Substitutions in a nanobody designed against a Haloferax DUF4258 protein

The target was a DUF4258 domain-containing protein from Haloferax, with the sequence: MAVEPPPAEFTAYEPTRHVIQHAKGLSKGPNRHVDADLLRECIESGAARKVNRGMWRFEKEIAGVEFAVVVSSDSNEIITAFPTVVNRAEAEHIGYWADDELDDLEAAQEYHEQKPREY

Its site spanned helices, a short stretch of strand and adjoining loops, and mixed many acidic side chains with some hydrophobic ones. The binder was a 121-residue nanobody, with the starting sequence: EVKLVESGGGLVQPGGSLRLSCAASGRTLGNFILGWYRQTPGKQRDLVAGILILGRTKYGDSVKGRFTISRDNTKNTVYLQMNSLKPEDTAVYYCAALVLNPNTLRLDEYWGQGTQVTVSS

Structure prediction before any mutation:
């Protein structure tokens, strides 16, 4: 197993079509609000955590919402990104996320919780 | 342990411009989420503009296209450029800095004392 974390540089990775569609709001599920700038914040300022061989997560709390960005260190791709925790009270207090965005993020977090966990 | 001091407020005519500055002392702002909020009497503070550690920005709907937030980590300062000002922009503007405390896992919040912006003929 590689012990060295993958590069903490956004430009080291290519987003998959799945990630691009979410960033443009074109996917079918709830809006995840994971645009290119948010992906960069997570990768370059978040904490890297190994998921399994060749796969890592960058985790970052942004104004009351925690996100995970999953990358492949084998292919240098951003595989997926999603909110993992929405602290609604803290997020509303901070006010960075609009209420309708928080509704979307909570729905996206719940939607992802219902899927089989591979990462 | 962070002290924030706002400046640049004042009286301006509709259509005018102001630039607010928020200087920090005590600690550098390089790992803080920064924001400008505004408050009118009897209302809660609303986010005007926020900027994340690496520069992702967010704006309140009523100010999009007119206001620009920026940060200069070498000067330990955050700015709000306000253009095309309207009477509705009249408020006390507060600078805020937010950082995750690794010991408590809660956000530490630091607020300035506010600077008045008045947009009136």
């Amino acid at each position: 197993m590689a012990v060295e974390p993958p590069p903490a540089e956004f430009t080291a990775y290519e987003p998959t079509r799945h990630v691009i569609q979410h960033a443009k709001g074109l996917s079918k599920g709830p809006n995840r609000h994971v645009d290119a700038d948010l992906l960069r914040e997570c990768i370059e300022s978040g904490a890297a955590r190994k998921v399994n061989r060749g796969m890592w997560r960058f985790e970052k709390e942004i104004a009351g919402v925690e996100f995970a960005v999953v990358v492949s260190s084998d292919s240098n791709e951003i595989i997926t990104a999603f909110p993992t925790v929405v602290n609604r009270a803290e997020a509303e207090h901070i006010g960075y996320w609009a209420d309708d965005e928080l509704d979307d993020l909570e729905a996206a977090q719940e939607y992802h919780e219902q899927k089989p966990r591979e990462y | 342990e962070v002290k924030l001091v706002e400046s640049g407020g004042g009286l301006v005519q509709p259509g005018g411009s102001l630039r607010l500055s928020c200087a920090a002392s005590g600690r550098t702002l390089g790992n803080f989420i920064l924001g400008w909020y505004r408050q009118t009497p009897g209302k809660q503070r609303d986010l005007v503009a926020g900027i994340l550690i690496l520069g992702r920005t967010k704006y309140g709907d009523s100010v999009k296209g007119r206001f620009t937030i920026s940060r200069d980590n070498t000067k330990n300062t955050v700015y709000l450029q306000m253009n095309s000002l309207k009477p509705e922009d009249t408020a006390v503007y507060y600078c805020a800095a937010l950082v995750l405390n690794p010991n408590t896992l809660r956000l530490d919040e630091y607020w300035g004392q506010g600077t008045q912006v008045t947009v009136s003929s």

Residues are numbered sequentially along each chain, not by an antibody scheme. Nothing was measured experimentally; all structures and effects on binding were computed.

Binder Val99 to Ser, in CDR3, was predicted to be strongly affinity-enhancing relative to the starting design. Valine had no steady target contact, and serine only grazed target Glu61, while binder Glu109 lost its packing against target His93. These contacts did not explain so large a gain. The mutant became the running best.

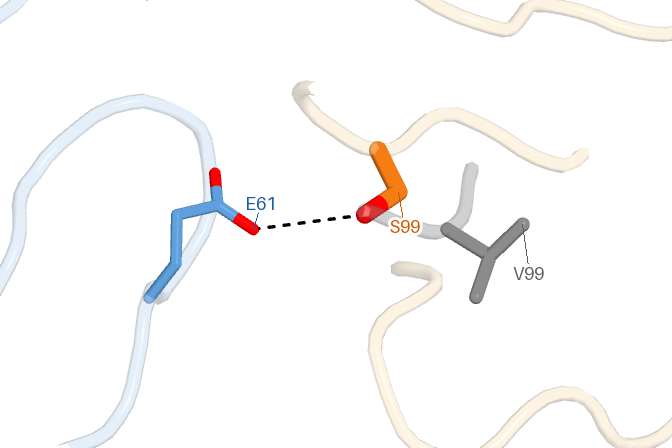
Val99 to Ser near target Glu61, with the old binder laid onto the new pose; the old side chain is gray, the new one orange and target residues blue. These views use one predicted model apiece and draw its polar contacts as dashes; some don't hold up in repeat predictions, and the text doesn't count them.

The Leu98 to Asp mutant, in CDR3, was predicted to bind far more weakly than the running best. Leucine had rested against target Ile94, whereas the mutant could not be placed reliably on the target. Aspartate probably removed a hydrophobic contact while bringing negative charge to an already acidic surface.

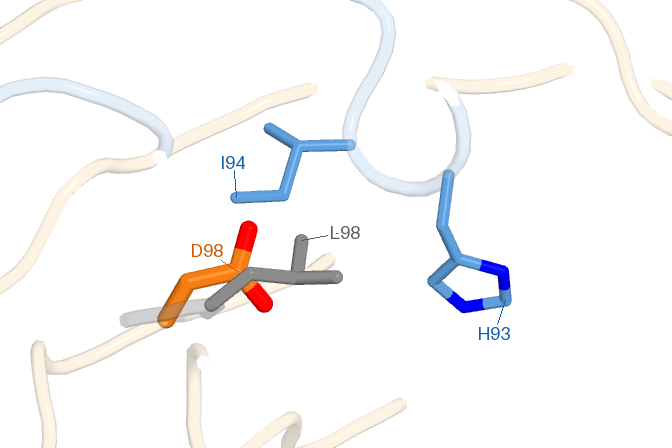
Leu98 to Asp, laid onto the earlier pose, with target His93 and Ile94.

For Asn31 to Met, in CDR1, the computed verdict was strongly detrimental. Asparagine had lightly touched target Lys60 and Glu61, and methionine found no steady partner. Among other shifts, binder Ile33 left target Ile94 and Tyr96 for Ala63, and binder Leu100 lost target Glu90. The cost may have come from this wider rearrangement.

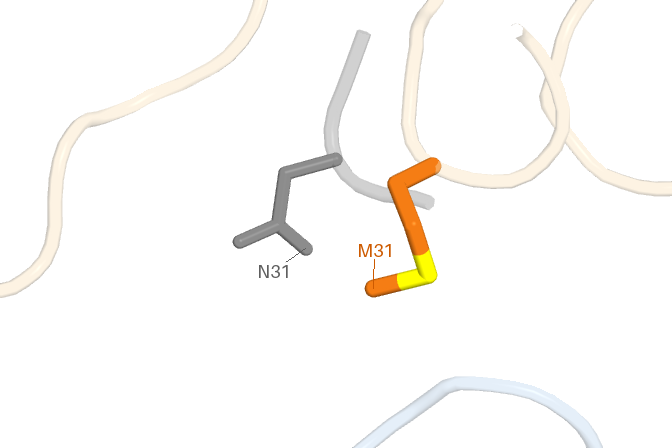
Asn31 to Met, with the old binder laid onto the new pose and no target residue close enough to draw.

The modelled affinity conferred by Leu54 to Ser, in CDR2, fell far below that of the running best. Leucine had packed against target Arg40, Glu41 and Glu44, with its backbone hydrogen-bonded to Arg40 and Glu41. No dependable binding mode emerged with serine, suggesting that the larger nonpolar side chain helped seat the loop on this helix.

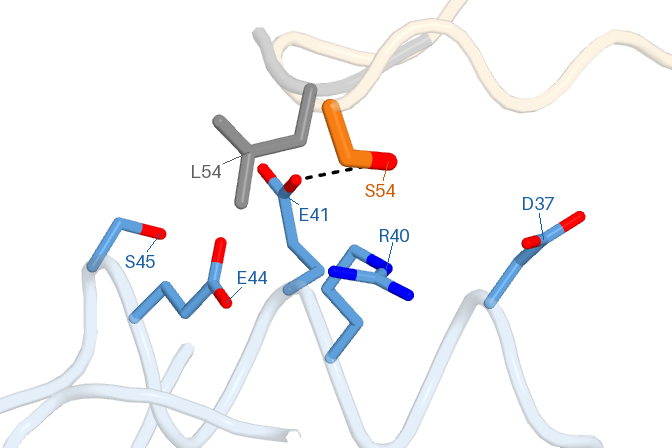
Leu54 to Ser, with target Arg40, Glu41 and Glu44.

Compared with the running best, the binder carrying Leu52 to Tyr, in CDR2, showed a large predicted loss of affinity. Leucine had sat among target Glu41, Ile62 and Tyr96, and the mutant's placement was uncertain. A rigid ring ending in a hydroxyl probably fitted this partly hydrophobic space poorly.

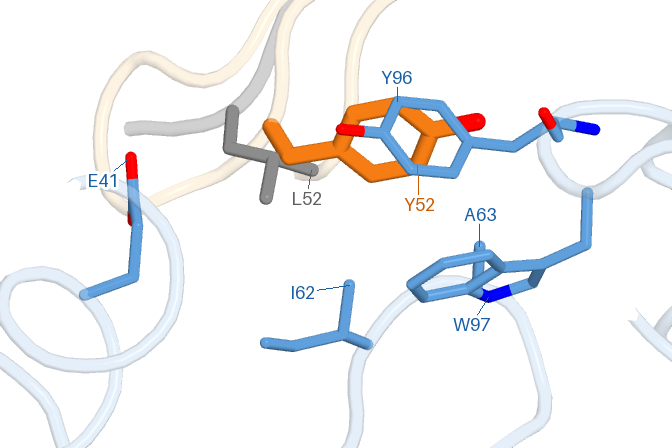
Leu52 to Tyr, laid onto the earlier pose, with target Glu41, Ile62 and Tyr96.

Gly50 to Arg, in CDR2, was computed to be strongly affinity-reducing. Glycine had only just reached target Tyr96, and arginine gave no well-defined complex. Although positive charge might suit an acidic target, there was probably no room here for a long side chain.

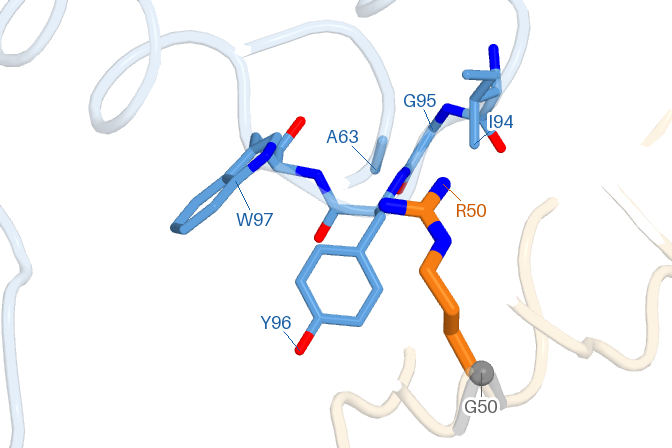
Gly50 to Arg, laid onto the earlier pose, with target Ile94, Gly95 and Tyr96.

Against the running best, the Lys58 to Gln mutant, in CDR2, was expected to bind much less tightly. Lysine had lain against target Tyr96 and formed a salt bridge with target Glu101. The mutant could not be positioned with confidence. Since glutamine is fairly long but neutral, the missing charge was the likely cause.

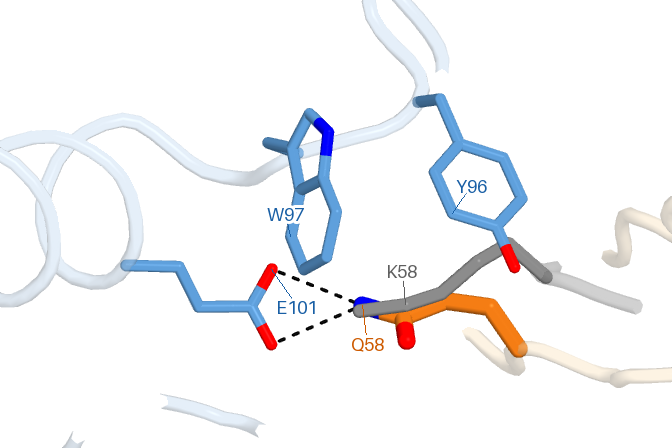
Lys58 to Gln, with target Tyr96, Trp97 and Glu101.

Leu107 to Ser, in CDR3, was judged inconsequential for predicted binding. Leucine's packing against target His93 and Ile94 gave way to a serine hydrogen bond with target Glu61. The binder also shifted: its Ile33 moved onto target Ile62, and its Tyr37 traded a hydrogen bond to the target Ile94 backbone for packing against Gly95 and Tyr96. Gains and losses apparently balanced, and Leu107 was retained.

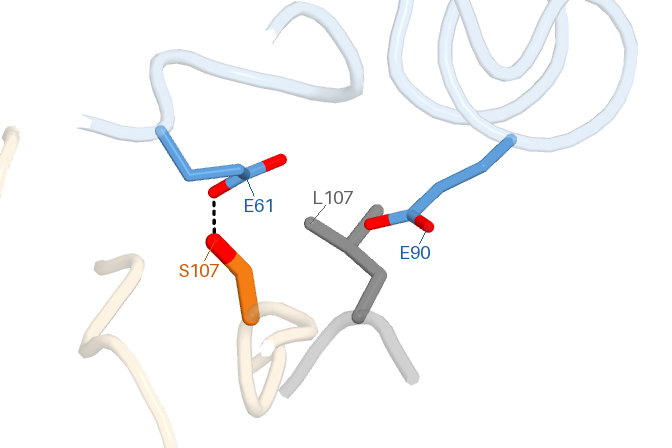
Leu107 to Ser, with the old binder laid onto the new pose, near target Glu61 and Glu90.

With Ile53 to Arg, in CDR2, computed affinity trailed that of the running best by a wide margin. Isoleucine had made only glancing contact with target Glu41, Ser45 and Lys60, yet arginine left the binding mode unresolved. Crowding, or repulsion from target Lys60, may have been responsible.

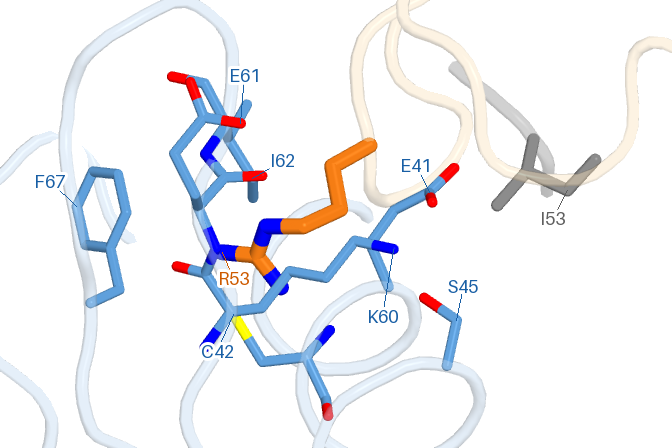
Ile53 to Arg, laid onto the earlier pose, with target Glu41, Ser45 and Lys60.

The binder carrying Leu52 to Phe showed a steep drop in modelled affinity from the running best. In place of leucine's packing against target Glu41, Ile62 and Tyr96, there was no reliable pose. Phenylalanine lacks tyrosine's hydroxyl, so the bulk or shape of the ring was probably the difficulty in both mutants.

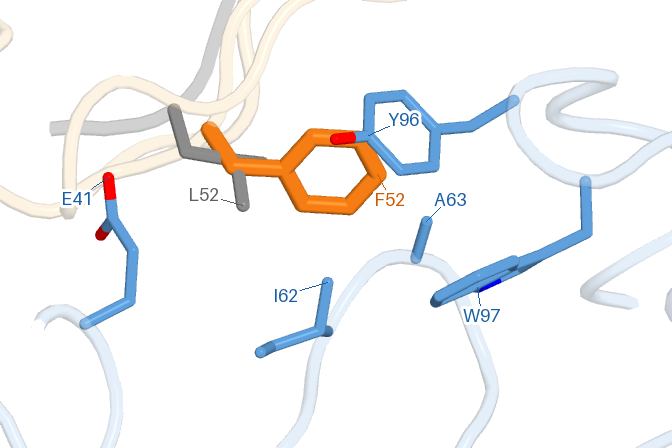
Leu52 to Phe, laid onto the earlier pose, with target Glu41, Ile62 and Tyr96.

The predicted effect of Arg56 to Tyr, in CDR2, was strongly affinity-reducing. Arginine had formed a salt bridge with target Asp35, packed against Asp37, Leu38 and Glu41, and hydrogen-bonded to target Tyr96 and, through its backbone, Glu41. The mutant had no convincing placement. A neutral ring presumably could not replace a flexible, positive side chain among these carboxylates.

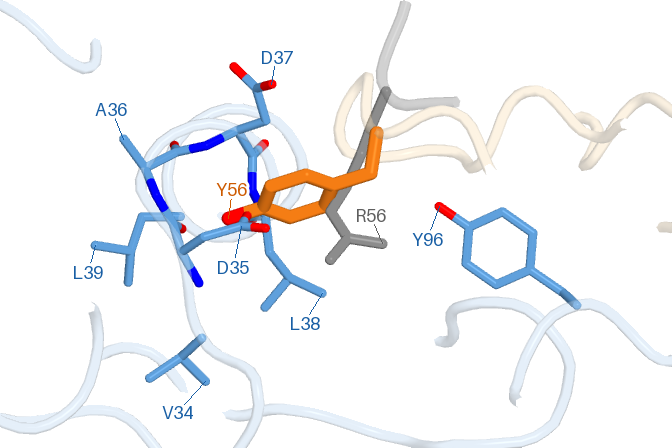
Arg56 to Tyr, laid onto the earlier pose, with target Asp35, Asp37, Leu38 and Tyr96.

The Gly50 to Asp mutant was modelled as a far weaker binder than the running best. Glycine had skimmed target Tyr96, and aspartate yielded no trustworthy complex. That both charges fared poorly pointed to limited space, or to a backbone conformation that needed glycine.

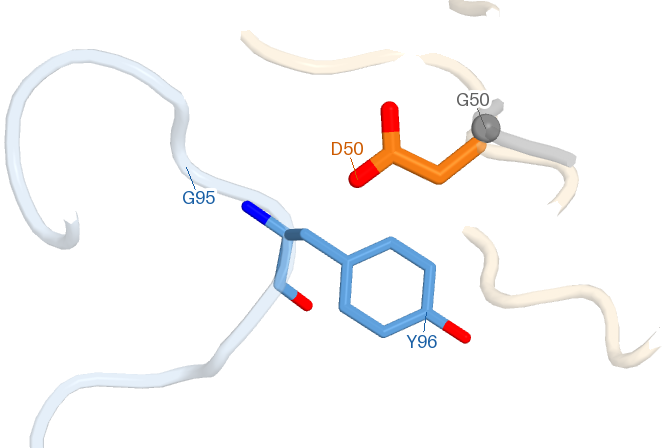
Gly50 to Asp, laid onto the earlier pose, with target Gly95 and Tyr96.

For Leu100 to Tyr, in CDR3, the computed verdict was beneficial. Tyrosine packed against target Glu61, Asn87 and Glu90, as leucine had, and its ring and hydroxyl may have suited these polar neighbors better. Binder Lys58 gained contact with target Trp97, and binder Pro102 with target Glu61 and Glu66, while binder Ile33 and Tyr37 lost packing against target Ile94. Tyr100 was carried forward with Ser99.

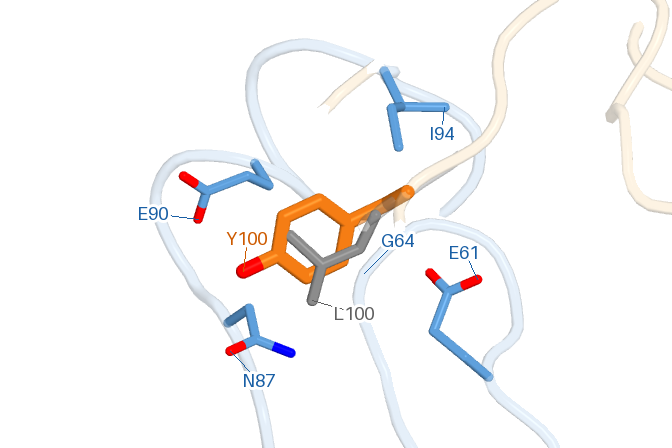
Leu100 to Tyr, with target Glu61, Asn87 and Glu90.

The predicted affinity conferred by binder Ile53 to Pro exceeded that of the running best. Isoleucine had brushed target Glu41 and Ser45, and proline touched Glu41 and Lys60 just as lightly. Elsewhere, gains such as binder Ile33 against target Ile62 accompanied losses such as the hydrogen bond from binder Arg56 to target Tyr96. The contacts gave no clear explanation, though proline may have stiffened CDR2 in a favorable shape. Pro53 joined the running best.

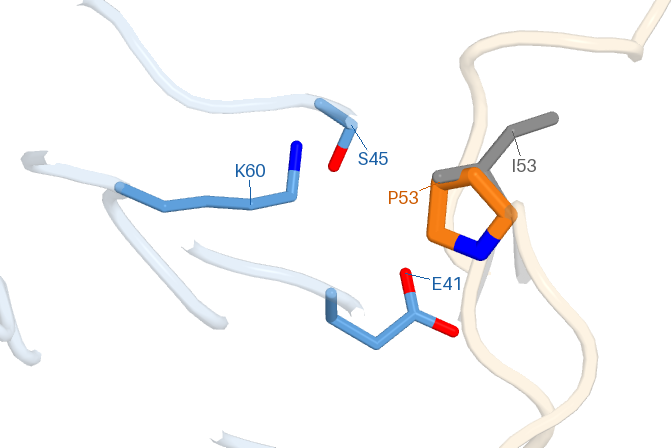
Ile53 to Pro, with target Glu41, Ser45 and Lys60.

Relative to the running best, the binder carrying Glu109 to His, in CDR3, showed a large loss of computed affinity. Glutamate had hydrogen-bonded to target His93 and packed against His93 and Ile94; histidine kept only the Ile94 contact. Binder Leu107 also lost its backbone hydrogen bond to target Glu90 and its packing against Ile94. The carboxylate probably anchored this end of the loop.

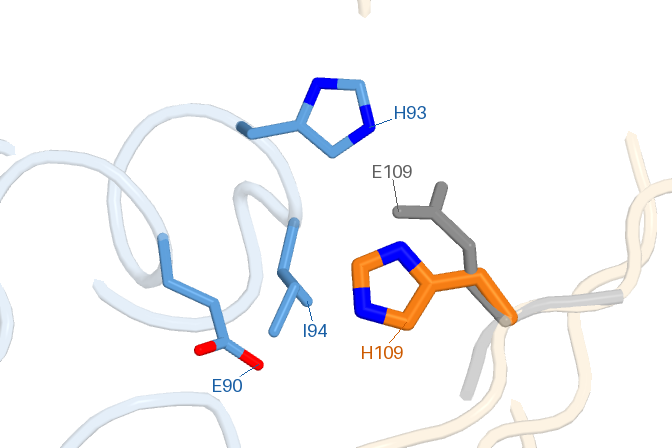
Glu109 to His, with target Glu90, His93 and Ile94.

Binder Leu107 to Gln was predicted to be affinity-reducing. Leucine by now packed against target Glu61, Ala63, Glu90 and Ile94, with a backbone hydrogen bond to Glu90. Glutamine touched Glu61 and hydrogen-bonded to the target backbone at Glu61 and Ala63, but gave up Glu90 and Ile94. Among other changes, binder Leu52, Tyr100 and Glu109 lost packing. Serine had been tolerated when leucine's contacts were less extensive, so leucine may have mattered more in this background, and it was retained.

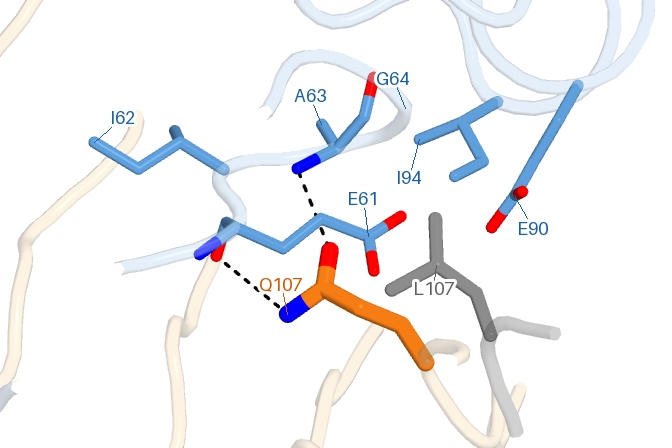
Leu107 to Gln, with target Glu61, Ala63, Glu90 and Ile94.

The Leu52 to Val mutant was expected to bind far more weakly than the running best. Valine kept leucine's contact with target Glu41 but no longer reached Ile62 or Tyr96, and binder Arg56 lost its hold on target Glu41. Together with the aromatic substitutions, this suggested a space closely matched to leucine's length and shape.

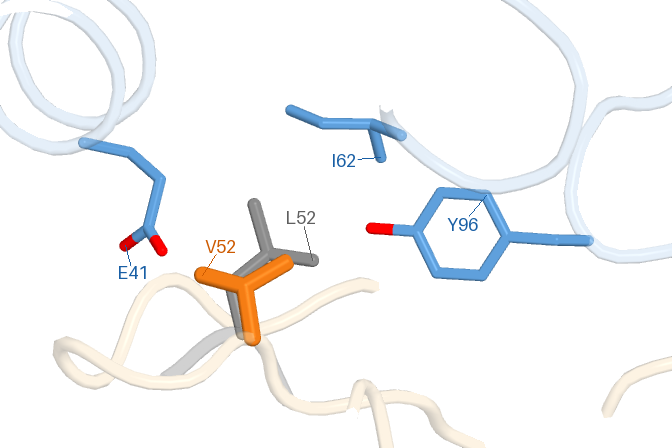
Leu52 to Val, with target Glu41, Ile62 and Tyr96.

The best design overall combined Val99 to Ser, Leu100 to Tyr and Ile53 to Pro. It was predicted to bind far better than the start, through a confidently modelled interface, and had the sequence: EVKLVESGGGLVQPGGSLRLSCAASGRTLGNFILGWYRQTPGKQRDLVAGILPLGRTKYGDSVKGRFTISRDNTKNTVYLQMNSLKPEDTAVYYCAALSYNPNTLRLDEYWGQGTQVTVSS

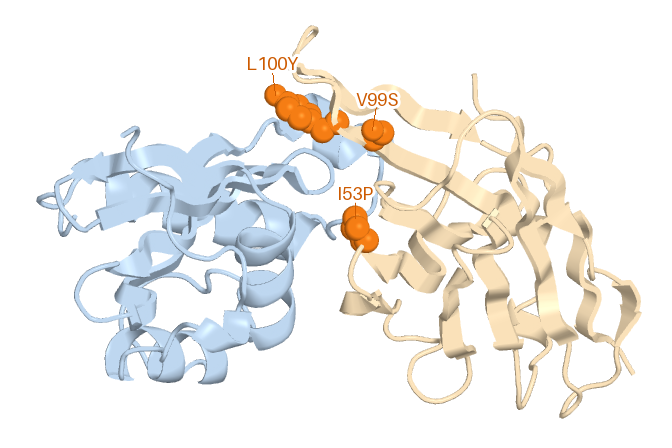
The final complex, with the target pale blue, the binder pale orange and the side chains that differ from the start as orange spheres.

The predictions favored a binder that met the target's hydrophobic residues with leucines and its charged or polar ones with complementary partners. In CDR2, this meant Leu52 against target Ile62 and Tyr96, Leu54 along the target helix at Arg40 to Glu44, and positive Arg56 and Lys58 opposite target Asp35 and Glu101, respectively. In CDR3, it meant Leu98 and, less strictly, Leu107 against target Ile94, Tyr100 beside target Glu61, and Glu109 hydrogen-bonded to target His93. Binder Ile33, Tyr37 and Leu47 added packing around target Gly95 and Tyr96 but were never varied.

Binder positions with little direct contact also mattered, with Asn31, Gly50, Pro53 and Ser99 preferred over the alternatives tried. The predictions disfavored aromatic or shorter side chains at binder position 52, charged ones at 50, arginine at 53, serine or aspartate in place of Leu54 or Leu98, respectively, and loss of the charges at 56, 58 and 109.